A phenylalanine on a loop near the end of the chain stands out in this site, among loop residues that mix nonpolar and charged side chains. The target is the sugar 3,4-ketoisomerase QdtA cupin domain-containing protein from Legionella, possibly just one domain of it, and the binder is a helical minibinder of 86 residues. Every structure and every change in binding described here is computed, not measured.

Target sequence: MKDELVEIREFKSIGDDERGVTQEFSIGKNQSEFLCITRKKDTISGNNYHLGIENSLSPKRFVLLTGCIELVYRQVDSHQKHSKVLKAPCIIAIKPKVIHAVKAITDILLLECNSLADIQKDNFKVLV

Starting binder: GLEKIIAILKKLIAALKQKGRDLKKLRKEVKKLQAQVNKAMEKNEEEDEEYMEELLAIEQQLVELLEQVMEQMAEEERQGGRRHHQ

Folding the sequences together gives this model.
């Protein structure tokens, strides 16, 4: 059964030789500005949702580049919490009005696929 | 408790309908009430399912109210942008 609140997509491997691995990924929409984020193991980030007024936040997208996270989330109007353990590399899309938090299981490197300006005007703090 | 939260919510809904309302102030007040509701949910700790259901319904109304405030702020920015060109 598909998860209606979040979508996880994998990178596609296109090469593997003695120099290393090449993988392709898509965030599904054009995006020219990103936030590059590191988080230390055992820290918790987020506890927020977005209305998705700007295209870059409908859905909100992360690219997990290194490490492992636990994504905890719920939709507005529901007490039911959901959890996924996610390993890099992957793309994570979160729908508007989904309250979410990220626990770094390891040190992590993320790209947030939106400008700082877009997130500053559309960010609402609510615990999962 | 809940009656106070509902009273504040009703006042904010009414305030959005008034001419001359301050949208930035309303956004701030809605966010403040959202924090109060979130704290109430945290304290409930599954003691009362009916109370939790009411808090969740209020949470949804607050999100809808924020949407209305943000849409009106965006509309004023479009109109204000035209007036700003002198």
């Amino acid at each position: 059964m598909k998860d209606e609140l979040v979508e996880i997509r994998e990178f596609k491997s296109i090469g593997d030789d003695e120099r290393g691995v090449t993988q392709e990924f898509s965030i599904g929409k054009n995006q020219s500005e990103f936030l590059c984020i590191t988080r230390k193991k055992d820290t918790i980030s987020g506890n927020n949702y977005h209305l998705g007024i700007e295209n870059s936040l409908s859905p909100k997208r992360f690219v997990l580049l290194t490490g492992c996270i636990e994504l905890v989330y719920r939709q507005v109007d529901s007490h039911q919490k959901h959890s996924k353990v996610l390993k890099a590399p992957c793309i994570i899309a979160i729908k508007p009005k989904v309250i979410h938090a990220v626990k770094a299981i390891t040190d992590i490197l993320l790209l947030e696929c939106n400008s700082l300006a877009d997130i500053q005007k559309d960010n609402f703090k609510v615990l999962v | 408790g809940l009656e106070k939260i509902i009273a504040i919510l009703k006042k904010l809904i009414a305030a959005l309908k008034q001419k001359g309302r301050d949208l930035k102030k309303l956004r701030k007040e809605v966010k403040k009430l959202q924090a109060q509701v979130n704290k109430a949910m945290e304290k409930n700790e599954e003691e009362d399912e009916e109370y939790m259901e009411e808090l969740l319904a209020i949470e949804q109304q607050l999100v809808e109210l924020l949407e209305q405030v943000m849409e009106q702020m965006a509309e004023e920015e479009r109109q204000g942008g035209r007036r700003h060109h002198q």

The binder initially presents its second and third helices to the target. Helix 2 lies along target Tyr49, Phe124, Val126 and Leu127, while helix 3 runs from target His79 past Val76 and Lys97 to Leu51 and Ile53. All mutations are in the binder, and each step is made on, and compared with, the best design so far, called the working design.

For p.Glu59Ala, the model expects binding to fall sharply. Binder Glu59, on helix 3, forms a salt bridge with target Arg74 and rests against target Val76. Alanine has neither the charge nor the reach, and the variant yields no reliable pose, so which loss matters is unclear.

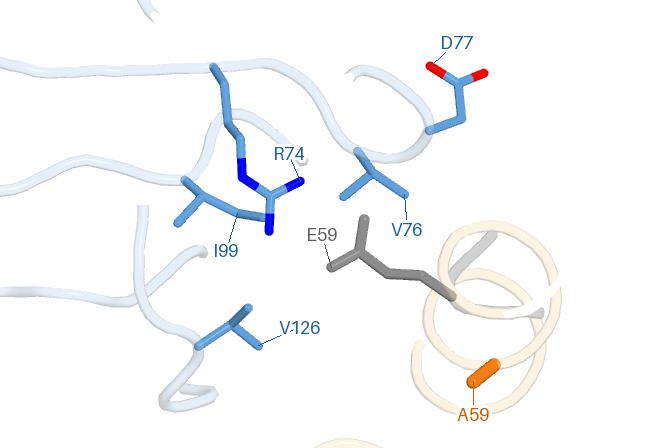
The p.Glu59Ala variant laid onto the earlier pose near target Arg74 and Val76, with the old side chain gray, the new one orange and target residues blue. Only one of the repeated predictions is pictured each time, with dashes for its possible hydrogen bonds; a bond that most other predictions lack is treated as absent in the text.

The next step, p.Lys31Arg + p.Met41Gln + p.Glu59Asn, is flagged for lower predicted affinity. On helix 2, Arg31 keeps lysine's contact with target Phe124, while Gln41 gives up methionine's faint touch on target Arg74. Asn59 trades the salt bridge and packing for a hydrogen bond to the backbone of target Val76. Binder Gln34 and Asn38 also lose contacts, and no single mutation can be blamed.

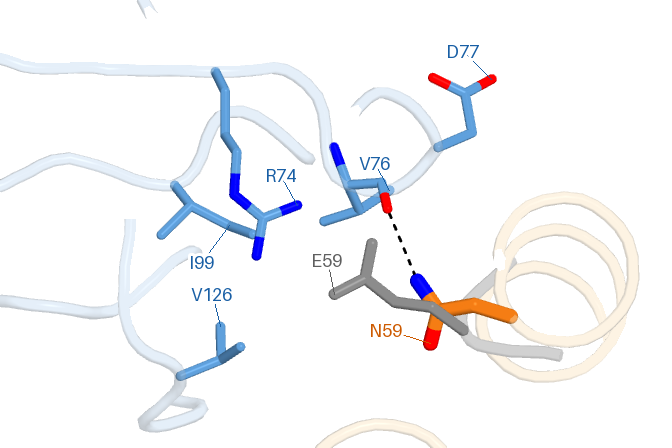
The p.Glu59Asn mutation beside target Arg74, Val76 and Asp77.

One would expect the p.Glu67Tyr variant to bind more weakly than the working design. Glu67, on helix 3, lies against target Leu51 and pairs with target Lys97. Tyrosine covers target Leu51 and Ile53 but leaves the lysine, which binder Glu64 picks up. Added nonpolar contact apparently cannot replace a polar partner at this position.

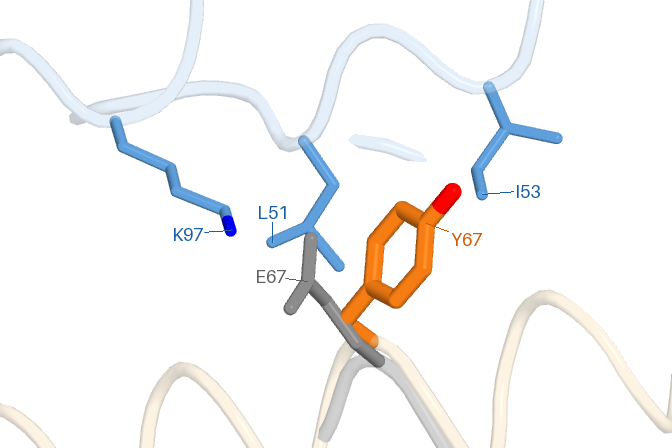
The p.Glu67Tyr mutation with target Leu51, Ile53 and Lys97.

For p.Glu49Asp + p.Val63Ala, the prediction amounts to a setback. Binder position 49 makes no lasting target contact with either acid. Val63, in the middle of helix 3, nestles among target Tyr49, Val76 and Lys97, whereas alanine here only grazes Tyr49, Leu51 and Val76. Binder Gln34 and Glu67 lose some packing too, but the pairing leaves the cause open.

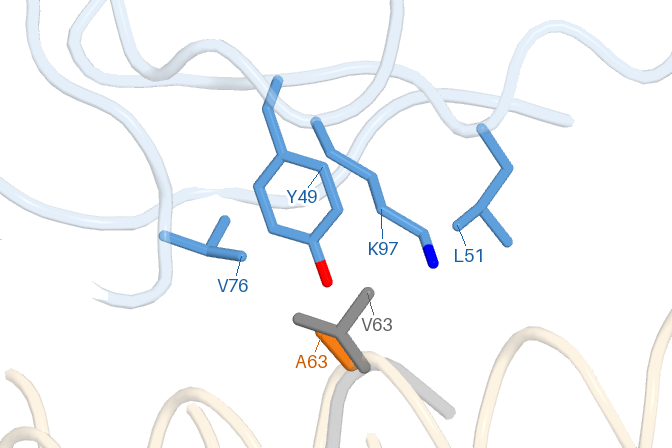
The p.Val63Ala mutation among target Tyr49, Leu51, Val76 and Lys97.

Under p.Gln34His + p.Leu56Ile + p.Ala74Lys, predicted binding is improved. His34, on helix 2, preserves glutamine's hydrogen bond and packing with target Tyr49 but releases target Val126. Ile56, on helix 3, retains target Asp77 and His79 and drops Ser78. Farther along that helix, where alanine made no contact, binder Lys74 leans on target Ile53, hydrogen-bonds to its backbone and forms a salt bridge with target Glu54.

Binder Met70 and Glu71 gain contacts nearby, while Glu59 loses its salt bridge. A firmer hold on this end of the site is a plausible reason for the gain, though no mutation is tested alone. All three enter the working design.

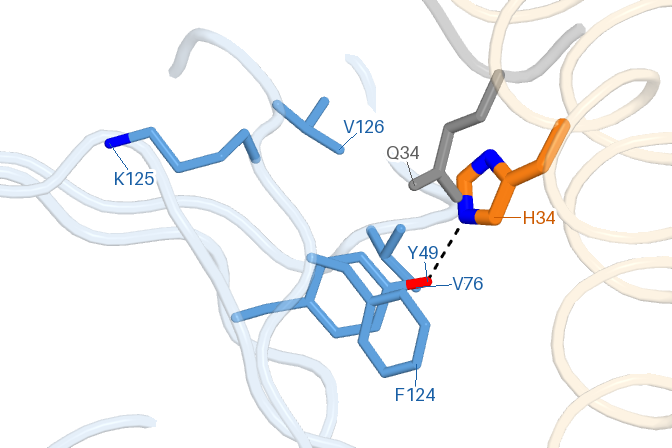
The p.Gln34His mutation near target Tyr49, Phe124 and Val126.

The p.Gln36Thr variant shows a computed loss in affinity. Neither side chain at this helix 2 position engages the target. Binder His34 and Asn38 gain contacts as Met70 and Glu71 lose some. Threonine's branched side chain suits helices less well than glutamine, so the effect may be indirect.

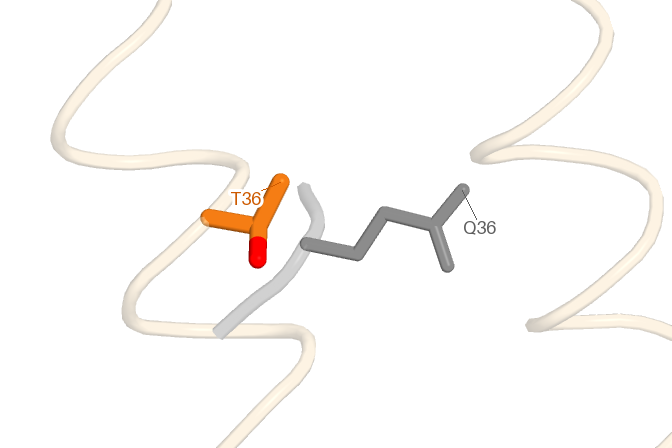
The p.Gln36Thr mutation, with no target residue close enough to be drawn.

With p.Lys11Arg + p.Lys31Arg, the model expects binding to drop. Position 11, on helix 1, stays clear of the target, and Arg31 lies on target Phe124 as lysine does. Binder Glu59 slips off target Val76, but the contacts otherwise offer little explanation.

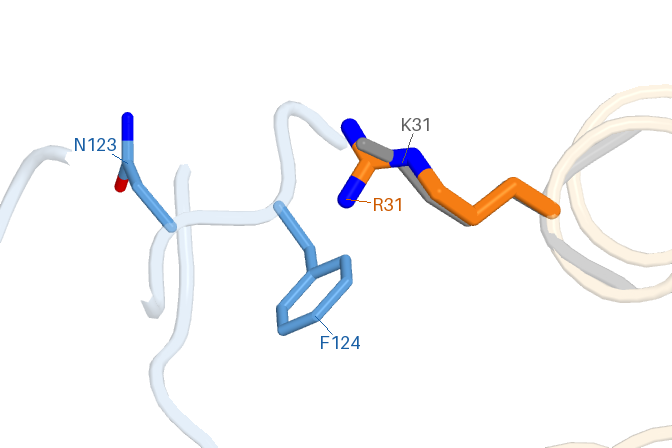
The p.Lys31Arg mutation beside target Asn123 and Phe124.

Taken alone, p.Met41Gln is flagged for weaker predicted binding. Binder Met41 only brushes target Arg74, and glutamine brushes Val126 and Leu127 as well. Helix 3 changes more: Glu59 regains its salt bridge but leaves target Val76, Glu71 leaves target Ile53, and binder Lys74 loses its pairing with target Glu54. Methionine may help position the helices despite touching so little.

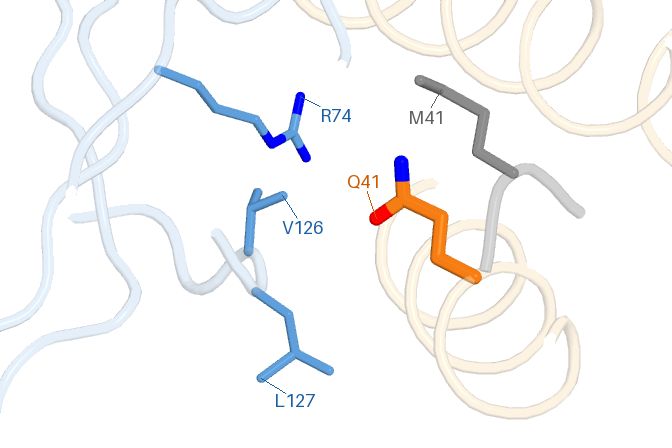
The p.Met41Gln mutation near target Arg74, Val126 and Leu127.

The p.Glu59Asn + p.Glu64Asn + p.Gln86Asn variant would be expected to hold the target less tightly. Asn59 again swaps packing on target Val76 for a backbone hydrogen bond. Asn64, on helix 3, comes just within reach of target Lys97, and the terminal residue 86 stays uninvolved. Binder Leu66 also loses target Leu51. A short side chain at 59 is a recurring suspect, although this step does not isolate it.

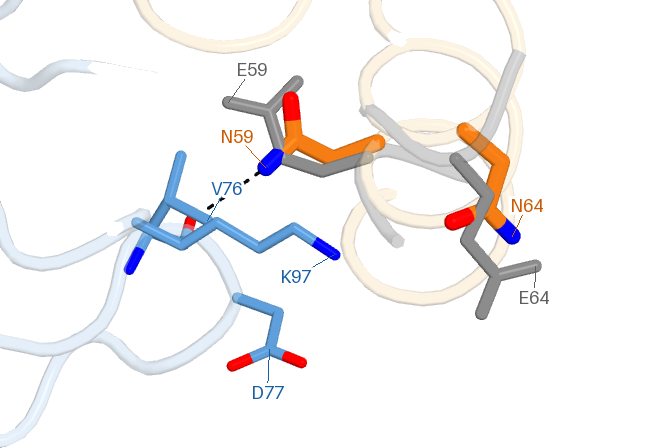
The p.Glu59Asn and p.Glu64Asn mutations with target Val76, Asp77 and Lys97.

The computed verdict on p.Leu66Asp + p.Glu71Lys is a setback. Leu66, on helix 3, sits against target Leu51 and Phe124; aspartate keeps Phe124, loses Leu51 and hydrogen-bonds to target Tyr49. Lys71 abandons glutamate's contact with target Ile53. Helix 2 gains backbone hydrogen bonds, but Lys31 comes off target Phe124 and His34 loses its bond to target Tyr49. Placing a charge against nonpolar surface is probably costly, though either mutation could contribute.

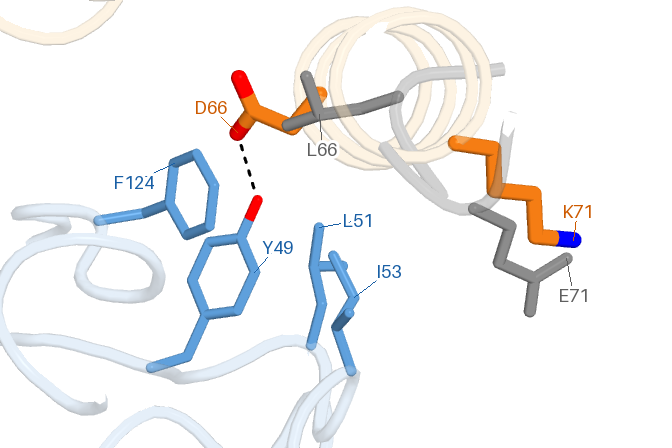
The p.Leu66Asp and p.Glu71Lys mutations with target Tyr49, Leu51, Ile53 and Phe124.

With p.Lys31Arg by itself, modelled binding is impaired. Arginine stays on target Phe124 and adds a hydrogen bond to the backbone of target Asn123, while binder Glu59 again leaves target Val76. The extra bond brings no net benefit, and the contacts do not make clear why lysine is preferred.

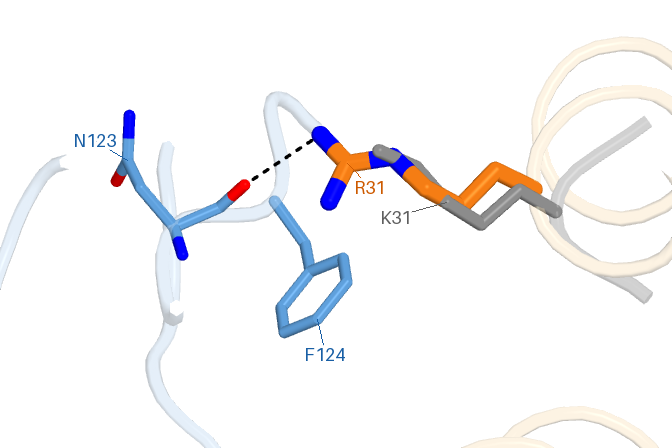
The p.Lys31Arg mutation with target Asn123 and Phe124.

The p.Glu42Gly + p.Met52Ala variant registers a large loss in predicted affinity. Glycine removes a light contact between helix 2 and target Leu127. Met52, early in helix 3, rests on target His79, which alanine can scarcely reach. Lost packing and glycine's tendency to loosen a helix could both be at work.

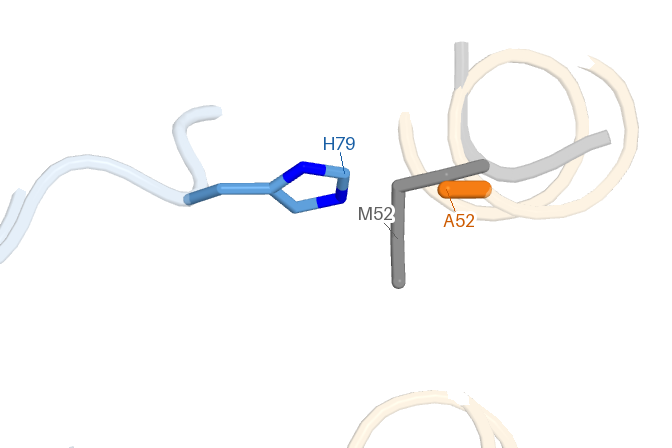
The p.Met52Ala mutation beside target His79.

For p.Glu45Lys + p.Glu59Met, the model expects binding to rise. Lys45, in the loop between helices 2 and 3, gives up glutamate's salt bridge with target Lys81. Met59 touches target Val76 more lightly than glutamate does, and binder Val63 recovers target Tyr49. These contacts hardly explain the gain. Since alanine and asparagine fare poorly at 59, length may matter more than charge there, but the credit cannot be divided. Both mutations are carried forward.

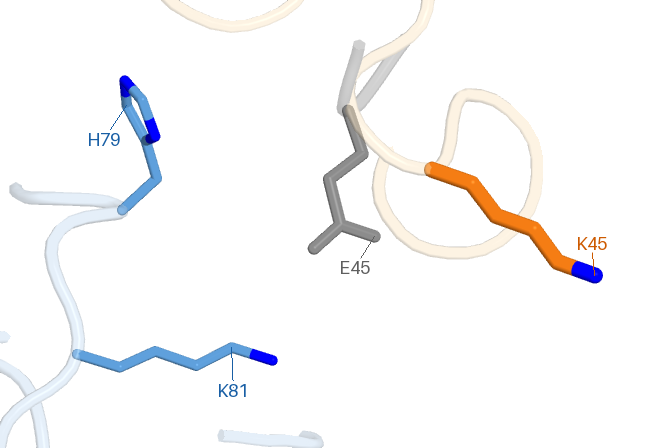
The p.Glu45Lys mutation near target His79 and Lys81.

The p.Glu67Val step is flagged for a steep fall in predicted affinity. Valine touches target Leu51 but forfeits the salt bridge with target Lys97. As with tyrosine, the result suggests that position 67 needs a polar tip able to meet the lysine.

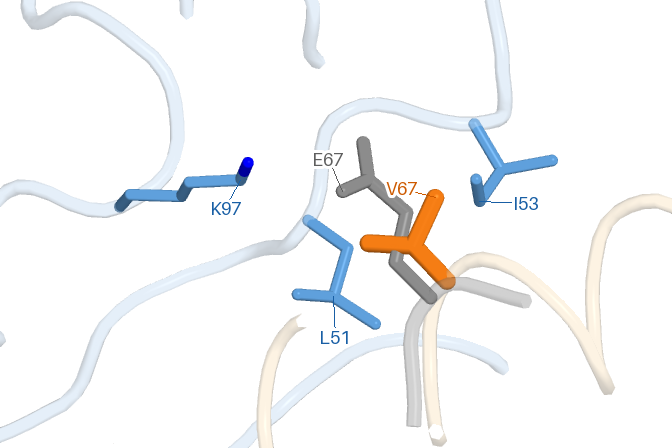
The p.Glu67Val mutation with target Leu51, Ile53 and Lys97.

One would expect p.Val63Ile to bind far more weakly than the working design. Binder Val63 fits against target Tyr49, Val76 and Lys97, and with isoleucine no trustworthy pose emerges. The likely reading is that this spot has no room for another carbon.

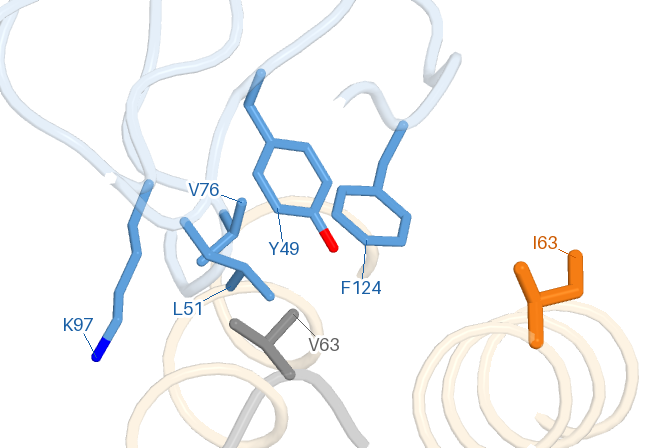
The p.Val63Ile variant laid onto the earlier pose among target Tyr49, Leu51, Val76, Lys97 and Phe124.

For p.Val63Ala alone, the prediction is an improvement. Alanine lets go of target Lys97 but still packs against target Tyr49 and Val76. Binder His34 now reaches target Phe124, and Asn38 hydrogen-bonds to the backbone of target Leu127, as though the smaller residue lets the helices settle closer. The earlier setback with Ala63 included p.Glu49Asp and came before the five mutations since adopted, so context evidently matters. Ala63 joins the working design.

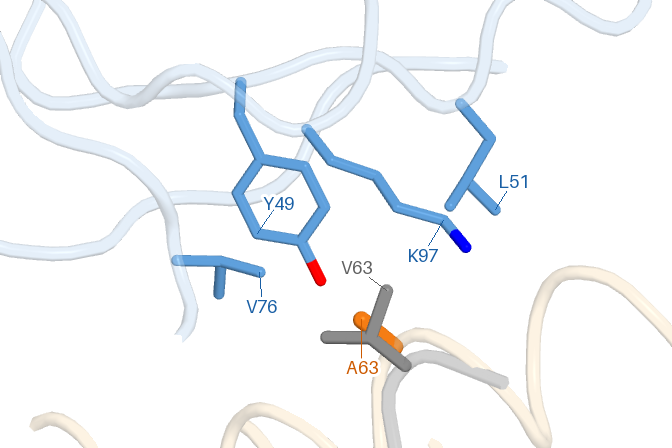
The p.Val63Ala mutation with target Tyr49, Leu51, Val76 and Lys97.

Under p.Glu42Val + p.Glu67Gln, predicted binding is roughly preserved. Val42 rests on target Leu127 as glutamate does. Gln67 keeps target Leu51 and replaces the salt bridge to target Lys97 with a hydrogen bond, suggesting that a neutral polar partner can suffice. The working design is unchanged.

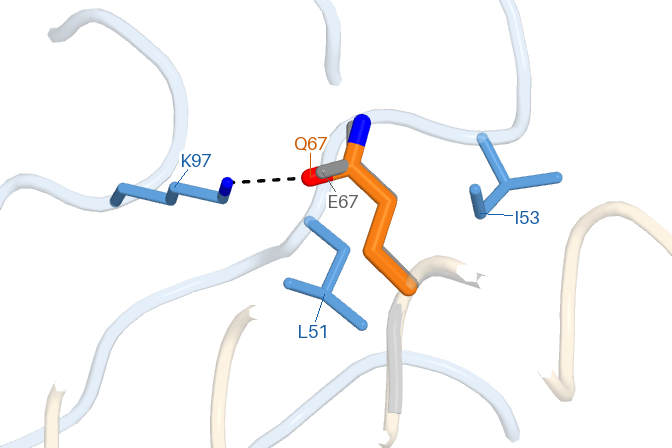
The p.Glu67Gln mutation beside target Leu51, Ile53 and Lys97.

The p.Glu3Gln + p.Gln86Asn variant shows essentially no change in computed affinity. These mild mutations lie at the binder's two ends, and neither position holds a contact with the target before or after. Neither is kept.

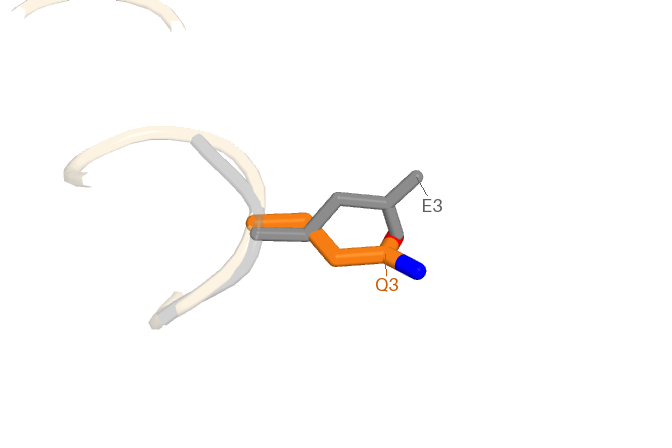
The p.Glu3Gln mutation, with no target residue near enough to be drawn.

For p.Glu46Met + p.Ile56Met + p.Met70Leu, the model expects binding to decline. Met46, in the binder's loop, loses glutamate's salt bridge with target Lys81. Met56 keeps target Ser78 and His79 but not Asp77. Leu70 covers target Ile53 and Phe124, whereas methionine also spans Leu51 and Asp122. Binder Ala63 comes off target Val76 as well, so the cost may be spread over several places.

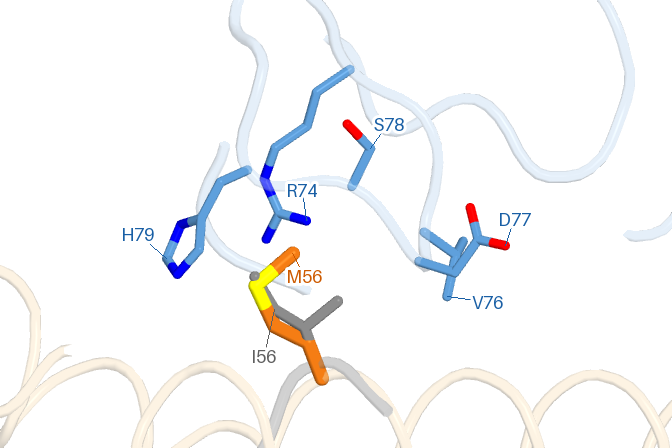
The p.Ile56Met mutation near target Asp77, Ser78 and His79.

The best design overall carries p.Gln34His + p.Glu45Lys + p.Leu56Ile + p.Glu59Met + p.Val63Ala + p.Ala74Lys. It is predicted to bind far better than the starting design, with a confidently modelled interface.

Final binder: GLEKIIAILKKLIAALKQKGRDLKKLRKEVKKLHAQVNKAMEKNKEEDEEYMEELIAIMQQLAELLEQVMEQMKEEERQGGRRHHQ

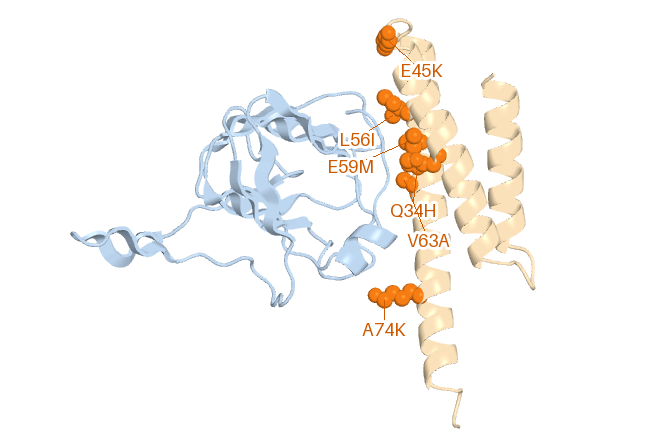
The whole final complex, with the target pale blue, the binder pale orange and side chains that differ from the start shown as orange spheres.

The predictions favor a binder whose helix 3 offers a small side chain at 63 against target Tyr49 and Val76, and a long polar one, glutamate or glutamine, at 67 for target Lys97. Nonpolar Leu66 and Met70 cover target Phe124, with the methionine extending to Leu51 and Ile53. Position 59 appears to need length, and in the final design its methionine rests on target Val126. Toward the edges, with support only from combined mutations, they favor Ile56 along target Asp77 to His79, Glu46 for target Lys81, and binder Lys74 for target Ile53 and Glu54. On helix 2 they favor Lys31 on target Phe124, His34 bonded to target Tyr49, and Asn38 bonded to the backbone of target Leu127.

They weigh against extra bulk at 63, valine or tyrosine at 67, short side chains at 59 and arginine at 31, and less certainly against a charge at 66 or trimming 42 and 52 together. Binder Gln36 and Met41 are also best left in place, since replacing either lowers predicted affinity even though they make little or no contact with the target.